A lone histidine sits among acidic, polar and hydrophobic neighbors on a helical face of the target, a DinB family protein from Planctomycetota. The binder is a nanobody (VHH) modelled against this face. Nothing here was measured: all structures and effects on binding are computed predictions.

Target sequence: MNAVDILKNNTAMCRKFAVDLITDMKDSAMTQPTKNGGNHPLWVLGHLAYSEGSMIQGMMLGKDNPLADWKDLFEGGSEPTTDASKYPSFDEIMKKSDEVHALTMQYLEGITEADLEKPSAACPDEYKEWFGTVGKCLNINALHPFMHYGQVADARRAAGRKPLMM

Starting nanobody: QVQLQESGGGLVQAGGSLRLSCKASGITFKLNSMTWYRQAPGKERELVALITRGGYTLTVDSVKGRFTISRDNVQNTVYLEMNNLKPEDTAVYYCNALNFKENEDYWGQGTQVTVSS

The two are predicted to dock like this:
Amino acid sequence: MNAVDILKNNTAMCRKFAVDLITDMKDSAMTQPTKNGGNHPLWVLGHLAYSEGSMIQGMMLGKDNPLADWKDLFEGGSEPTTDASKYPSFDEIMKKSDEVHALTMQYLEGITEADLEKPSAACPDEYKEWFGTVGKCLNINALHPFMHYGQVADARRAAGRKPLMM
Amino acid sequence: QVQLQESGGGLVQAGGSLRLSCKASGITFKLNSMTWYRQAPGKERELVALITRGGYTLTVDSVKGRFTISRDNVQNTVYLEMNNLKPEDTAVYYCNALNFKENEDYWGQGTQVTVSS
């Protein structure tokens, strides 16, 4: 198992765990954070999709982010609202999440370990330490769902739901 | 010459099943990612399911649990098993073969699926 194999596995597995956790809340209020506020499950889903488009399609590949219209709603540092009517529906967000994830998986199947050292096509200078190579973009994108996993788990607990992962 | 030929579409009642096939020739099938897309009248083409050359599968949320993608690298064929069909699944279904390294991106002509209520 080489580095590309690990990236494929982690990209798929970390996303699946986070998305399954979020999707299990589909029958309840998805825009309610913990009692202290913070990122709620619907925002996390949109943020992960927007960020994948920005990191992989944008910085790594030099293409337009297919989710660029979602910037104000979902970019890092944006202020989540509890008003569900301000967001696209769960189904619309999941559709775009599946589409951008499919593009990442198709790319990962077409590369070798040598490709991981190539410079990112459109990474701004201030972000080159974190996103300056193909390997860095793919690695951060693979782990990104787990950076938000705890936020979703806390929101689920606040809504009275039991853990999914044993 | 490259050919992707979809088959297995047709008219079916809601709750029914269909199995789509897409047979490829003129490409190195096992090196391609295979994807099913669909397009309903007046709508944009949308992803349905992906199977990569390495065997990773993704089925979009709207058909998850109802549709299954698979491939046979000996017969150079990708399949879409569609169960519990709904009227909103009515569309032309297209298969796509993609290989970024060989600059291969090929589409079939599509097969109509019509689900009556």

Numbering runs sequentially along each chain rather than by an antibody scheme, which makes the histidine target H101. Target residues are always marked as such, and all others belong to the nanobody. Each round makes substitutions in the running best, initially the starting nanobody.

## Round 1: T28I

T28I replaces a CDR1 threonine that has no stable contact with the target. It is worth a look because it hardly moves predicted binding, and it is not kept. The isoleucine makes no stable contact either, which probably explains why the change in polarity matters so little.

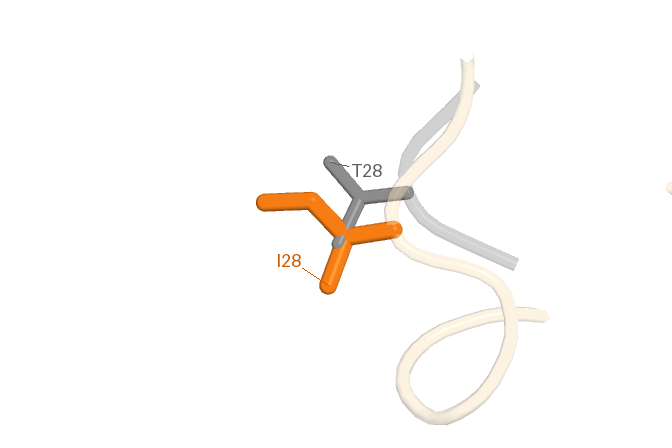
T28I, with the old side chain gray and the new one orange; target residues, blue in close-ups, are too distant to appear here. Here and below, any dashes link polar atoms that lie close in one sampled model; the description keeps to bonds found in a majority of the models.

## Round 2: T35I, G54L, L58P

T35 in CDR1 grazes target Q106. In CDR2, the G54 backbone hydrogen-bonds to target E109, and L58 rests against target H101. The T35I, G54L, L58P variant is predicted to lose much of its affinity and is dropped. No reliable complex emerges. Losing a flexible glycine or adding a proline could distort CDR2, but the three effects cannot be separated.

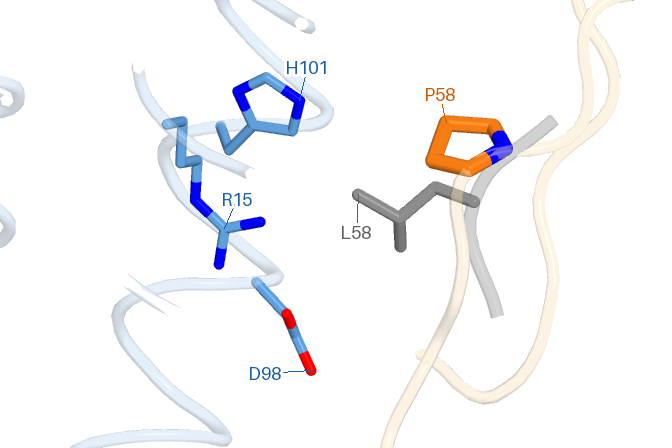
L58P with target R15, D98 and H101.

## Round 3: L58K

L58K puts a charge in place of the leucine lying on target H101. Against the running best, it likely loses heavily on binding, so leucine stays. The variant has no dependable placement on the target. Although acidic target residues lie nearby, this spot may suit a compact hydrophobic group better than a flexible, charged one.

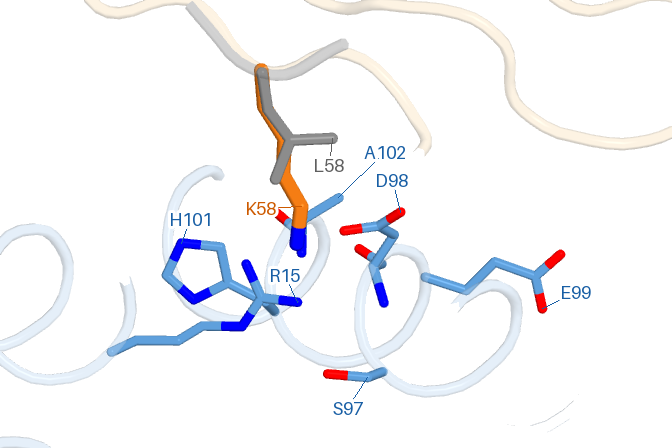
L58K overlaid on the earlier pose, near target R15, D98, E99 and H101.

## Round 4: R53K, L58V, K101Y

R53 in CDR2 leans on target E109, and L58 on target H101. K101 in CDR3 touches target G110 and forms a salt bridge with target D115. Together, R53K, L58V and K101Y severely impair predicted binding and are discarded. The binding geometry becomes uncertain, leaving no contacts to show which substitution is responsible.

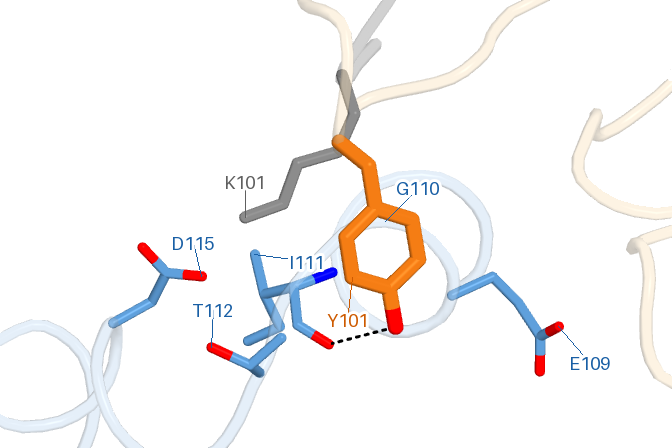
K101Y with target G110, T112 and D115.

## Round 5: L50V, T52K

In CDR2, L50 sits against target A102 and Q106, and T52 against target E109. The L50V, T52K variant is expected to lose a great deal of affinity and is set aside. It finds no convincing fit. Valine may fall short of the helix, or lysine may be too long for the threonine's space despite complementing the glutamate's charge.

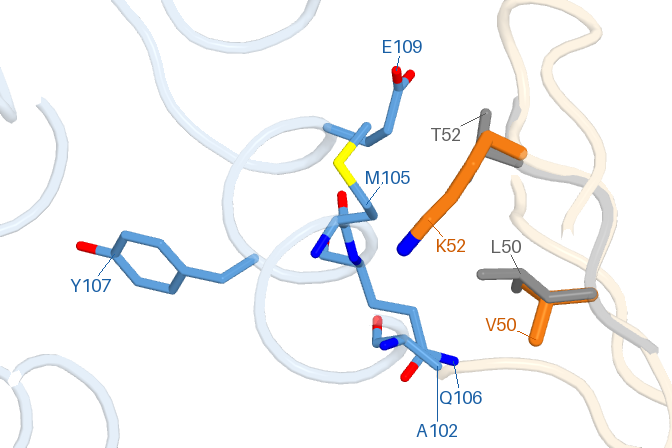
T52K and L50V overlaid on the earlier pose, near target A102, Q106 and E109.

## Round 6: T35N

T35N changes the threonine that brushes target Q106. Against the running best, it likely loses on binding by a wide margin, and threonine stays. No trustworthy pose remains. So light a contact does not readily explain the loss; the branched threonine may also support the strand beneath the binding surface.

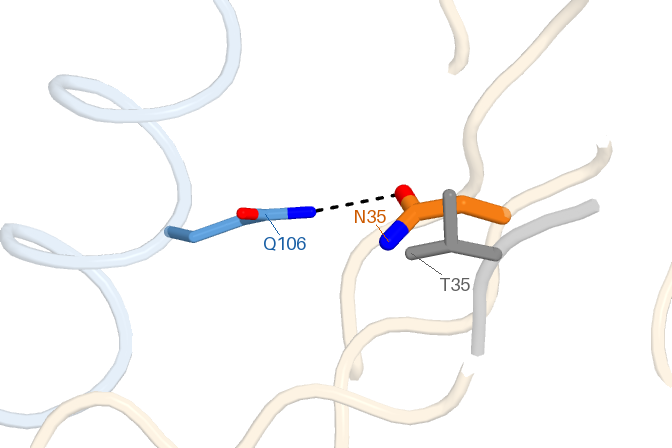
T35N beside target Q106.

## Round 7: Y56K

Y56K removes a CDR2 tyrosine that nestles against target A12 and M105 and hydrogen-bonds to target H101. It deserves attention because it sharply impairs modelled binding, and it is rejected. The nanobody cannot be placed with confidence. Lysine has reach, but probably cannot replace the broad ring and its hydroxyl.

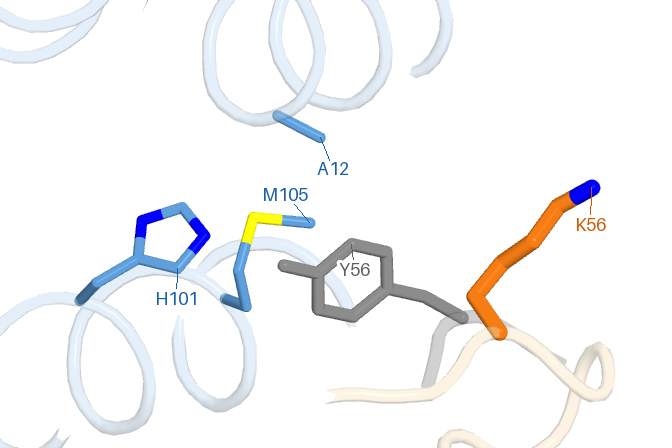
Y56K overlaid on the earlier pose, with target A12, H101 and M105.

## Round 8: S33G, L58Y, K101R

S33 in CDR1 skims target Q106, L58 meets target H101, and K101 contacts target G110 and D115. The S33G, L58Y, K101R variant will, by prediction, lose much of its affinity, so it goes no further. Its pose is unresolved. Tyrosine could crowd the helix at position 58, though the other substitutions may contribute.

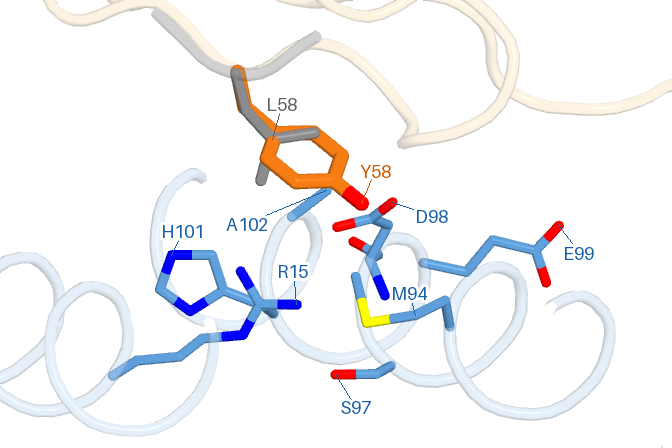
L58Y overlaid on the earlier pose, near target R15, D98 and H101.

## Round 9: Y56I

Y56I puts an aliphatic side chain where tyrosine contacts target A12, H101 and M105. Against the running best, it likely loses badly on binding and is not kept. There is no credible bound arrangement. Taken with Y56K, this suggests that neither length nor hydrophobicity alone can stand in for the tyrosine.

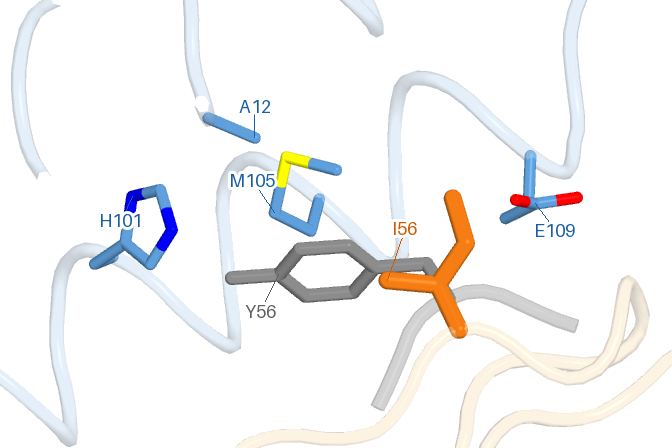
Y56I with target A12, H101, M105 and E109.

## Round 10: Y56F, L98V, K101E

Y56 hydrogen-bonds to target H101 while lying on target A12 and M105. In CDR3, L98 touches target Q106, and K101 pairs with target D115. Combining Y56F, L98V and K101E greatly impairs predicted binding, and none is retained. No clear pose results. Phenylalanine lacks the bonding hydroxyl, valine is shorter, and glutamate reverses a charge; any of these could matter.

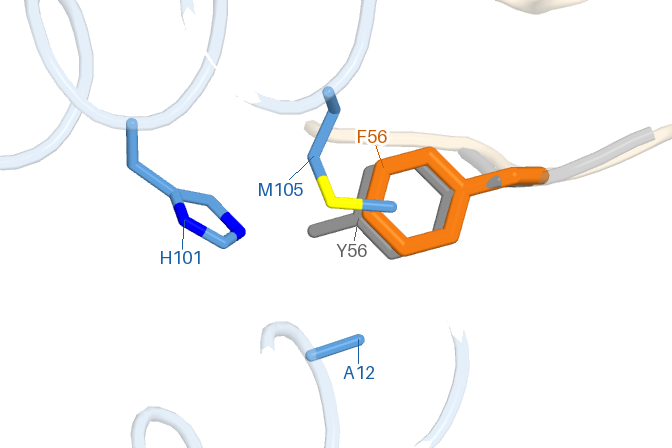
Y56F overlaid on the earlier pose, with target A12, H101 and M105.

## Round 11: K101R, E102L, N103D

K101 contacts target G110 and D115, while its CDR3 neighbors E102 and N103 have no consistent partners on the target. The K101R, E102L, N103D variant is predicted to keep roughly the affinity of the running best, which stays in place. None of the new residues holds a target contact. The salt bridge to target D115 therefore looks dispensable, and K101R seems an unlikely cause of the loss in round 8.

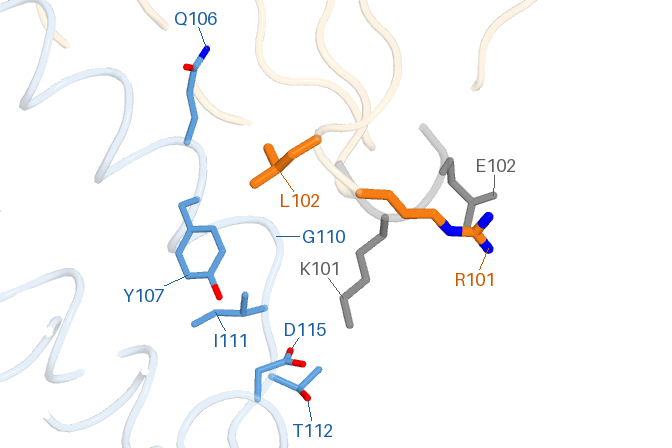
K101R and E102L with target Y107, G110, T112 and D115.

## Round 12: N32Y

N32Y enlarges a CDR1 residue that makes no lasting target contact. Against the running best, it likely wins on binding, and it is carried forward. The tyrosine makes no lasting contact either, so the interface does not explain the gain. It might help settle the neighboring loops.

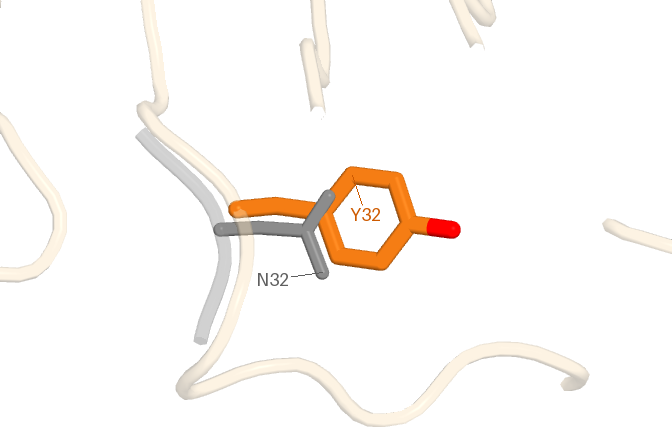
N32Y, with no target residue near enough to draw.

## Round 13: R53W, L98G

R53W and L98G replace residues that rest on target E109 and Q106, respectively. The pair is of interest because it strongly impairs computed binding, and the N32Y design remains the running best. The complex is no longer well defined. Tryptophan may be too bulky beside the glutamate, or glycine may loosen the base of CDR3.

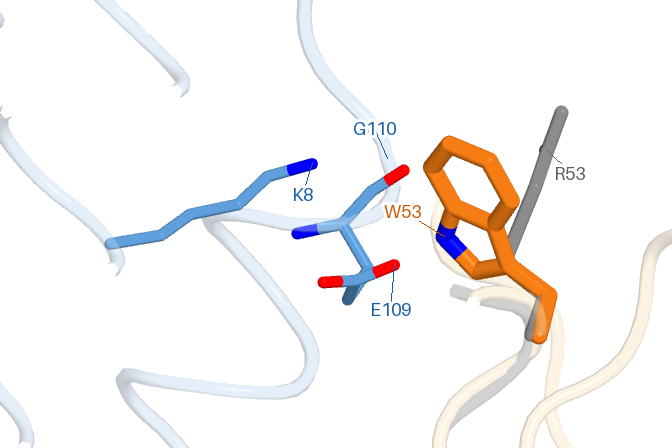
R53W overlaid on the earlier pose, with target K8, E109 and G110.

## Round 14: S33N, R53S, N103D

S33 only just reaches target Q106, R53 lies against target E109, and N103 has no persistent target contact. The S33N, R53S, N103D variant is expected to gain affinity and becomes the running best.

N33 now sits more fully against target Q106, and S53 hydrogen-bonds to target E109, while D103 stays unengaged. Elsewhere, T35 loses a hydrogen bond to target Q106, and L47 loses contact with target D98. Short polar side chains plausibly fit this end of the helix well enough to outweigh those losses, though no single substitution can be credited.

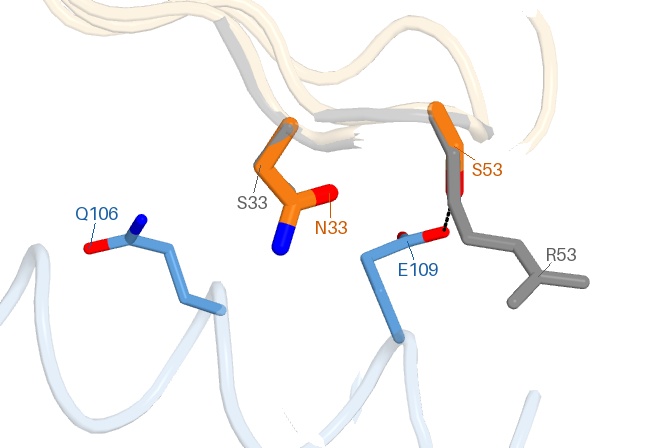
S33N and R53S with target Q106 and E109.

## Round 15: L58V, L98S, F100Q

L58 lies on target H101, L98 now only grazes target Q106, and F100 in CDR3 covers target Q106 and Y107. Against the running best, the combination of L58V, L98S and F100Q likely loses on binding and is dropped.

V58 touches target H101 and A102, S98 hydrogen-bonds to target Q106, and Q100 rests on target Y107 and bonds to its backbone. K101 regains its salt bridge to target D115, while K64 loses its own to target D20. The new polar bonds may not repay the loss of hydrophobic surface and the cost of shedding water. Valine at 58 can evidently coexist with a defined pose, at least in this background.

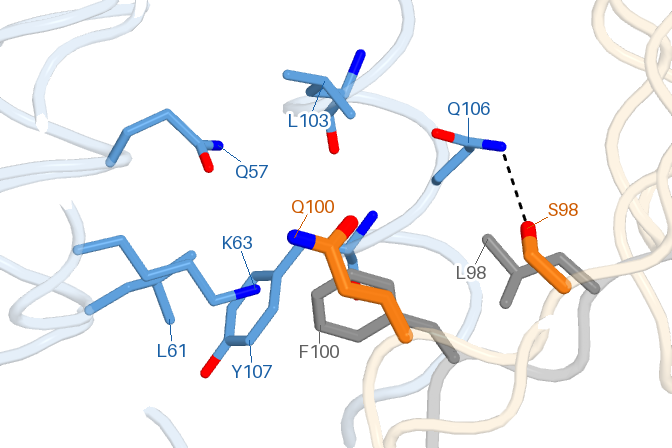
F100Q and L98S with target L61, L103, Q106 and Y107.

## Round 16: L98P

L98P replaces the leucine in light contact with target Q106. It is worth noting because it drastically impairs predicted binding, so leucine stays. The variant has no reliable docking position. Proline removes a backbone hydrogen-bond donor and restricts the chain, so the cause may be a distorted CDR3 base more than the lost contact.

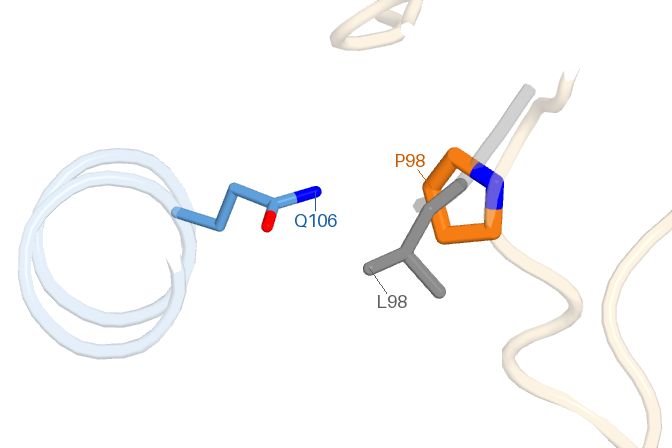
L98P overlaid on the earlier pose, beside target Q106.

## Round 17: F100L, E104A

F100 lies across target Q106 and Y107, while E104, also in CDR3, has no regular target contact. The F100L, E104A variant is predicted to gain affinity, and both substitutions are kept. L100 retains the contact with target Y107, A104 stays clear, and T35 recovers its hydrogen bond to target Q106. The smaller leucine may leave that glutamine more room, although removing a negative charge at 104 could also help near an acidic surface.

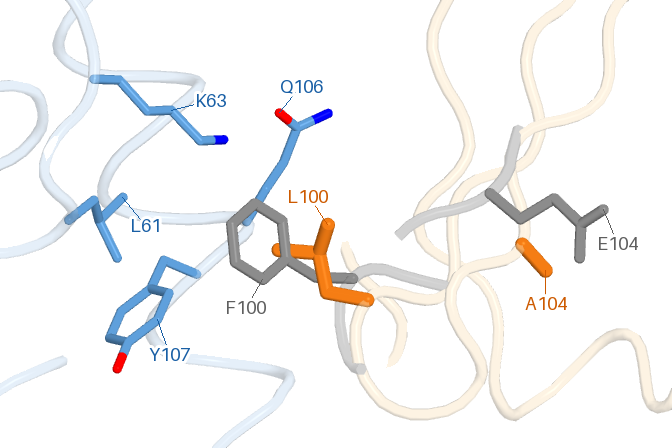
F100L and E104A with target L61, K63, Q106 and Y107.

## The resulting design

The overall best is the round 17 design, which carries N32Y, S33N, R53S, F100L, N103D and E104A. It is predicted to bind far better than the start, with a confidently modelled interface.

Final nanobody: QVQLQESGGGLVQAGGSLRLSCKASGITFKLYNMTWYRQAPGKERELVALITSGGYTLTVDSVKGRFTISRDNVQNTVYLEMNNLKPEDTAVYYCNALNLKEDADYWGQGTQVTVSS

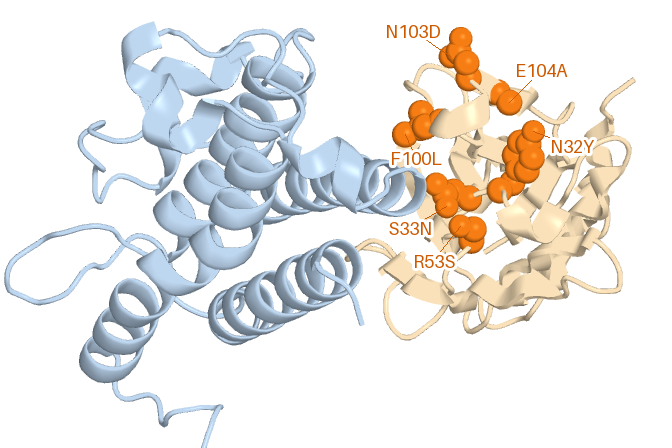
The final complex, with the target pale blue, the nanobody pale orange and the side chains that differ from the start as orange spheres.

The predictions favor a hydrophobic CDR2 center laid along the target helix: Y56 against target A12, H101 and M105, L58 against target D98 and H101, and L50 against target A102 and Q106. Framework residues extend the interface, with E46 pairing with target K95, and L47, V60 and D61 covering target M94, D98 and E99, though no round tests them.

Around target Q106 and E109, the favored residues are small and able to hydrogen-bond: N33, T35, T52, S53 and, through its backbone, G54. In CDR3, leucines at 98 and 100 suit target Q106 and Y107, while the salt bridge to target D115 appears optional. Tyrosine at 32 is favored without any clear contact.

Single substitutions argue against lysine or isoleucine at 56, lysine at 58, asparagine at 35 and proline at 98. Combined substitutions suggest, less firmly, avoiding large replacements at 52 to 54, shorter side chains at 50 and 58, and polar residues in place of the hydrophobic ones at 98 and 100.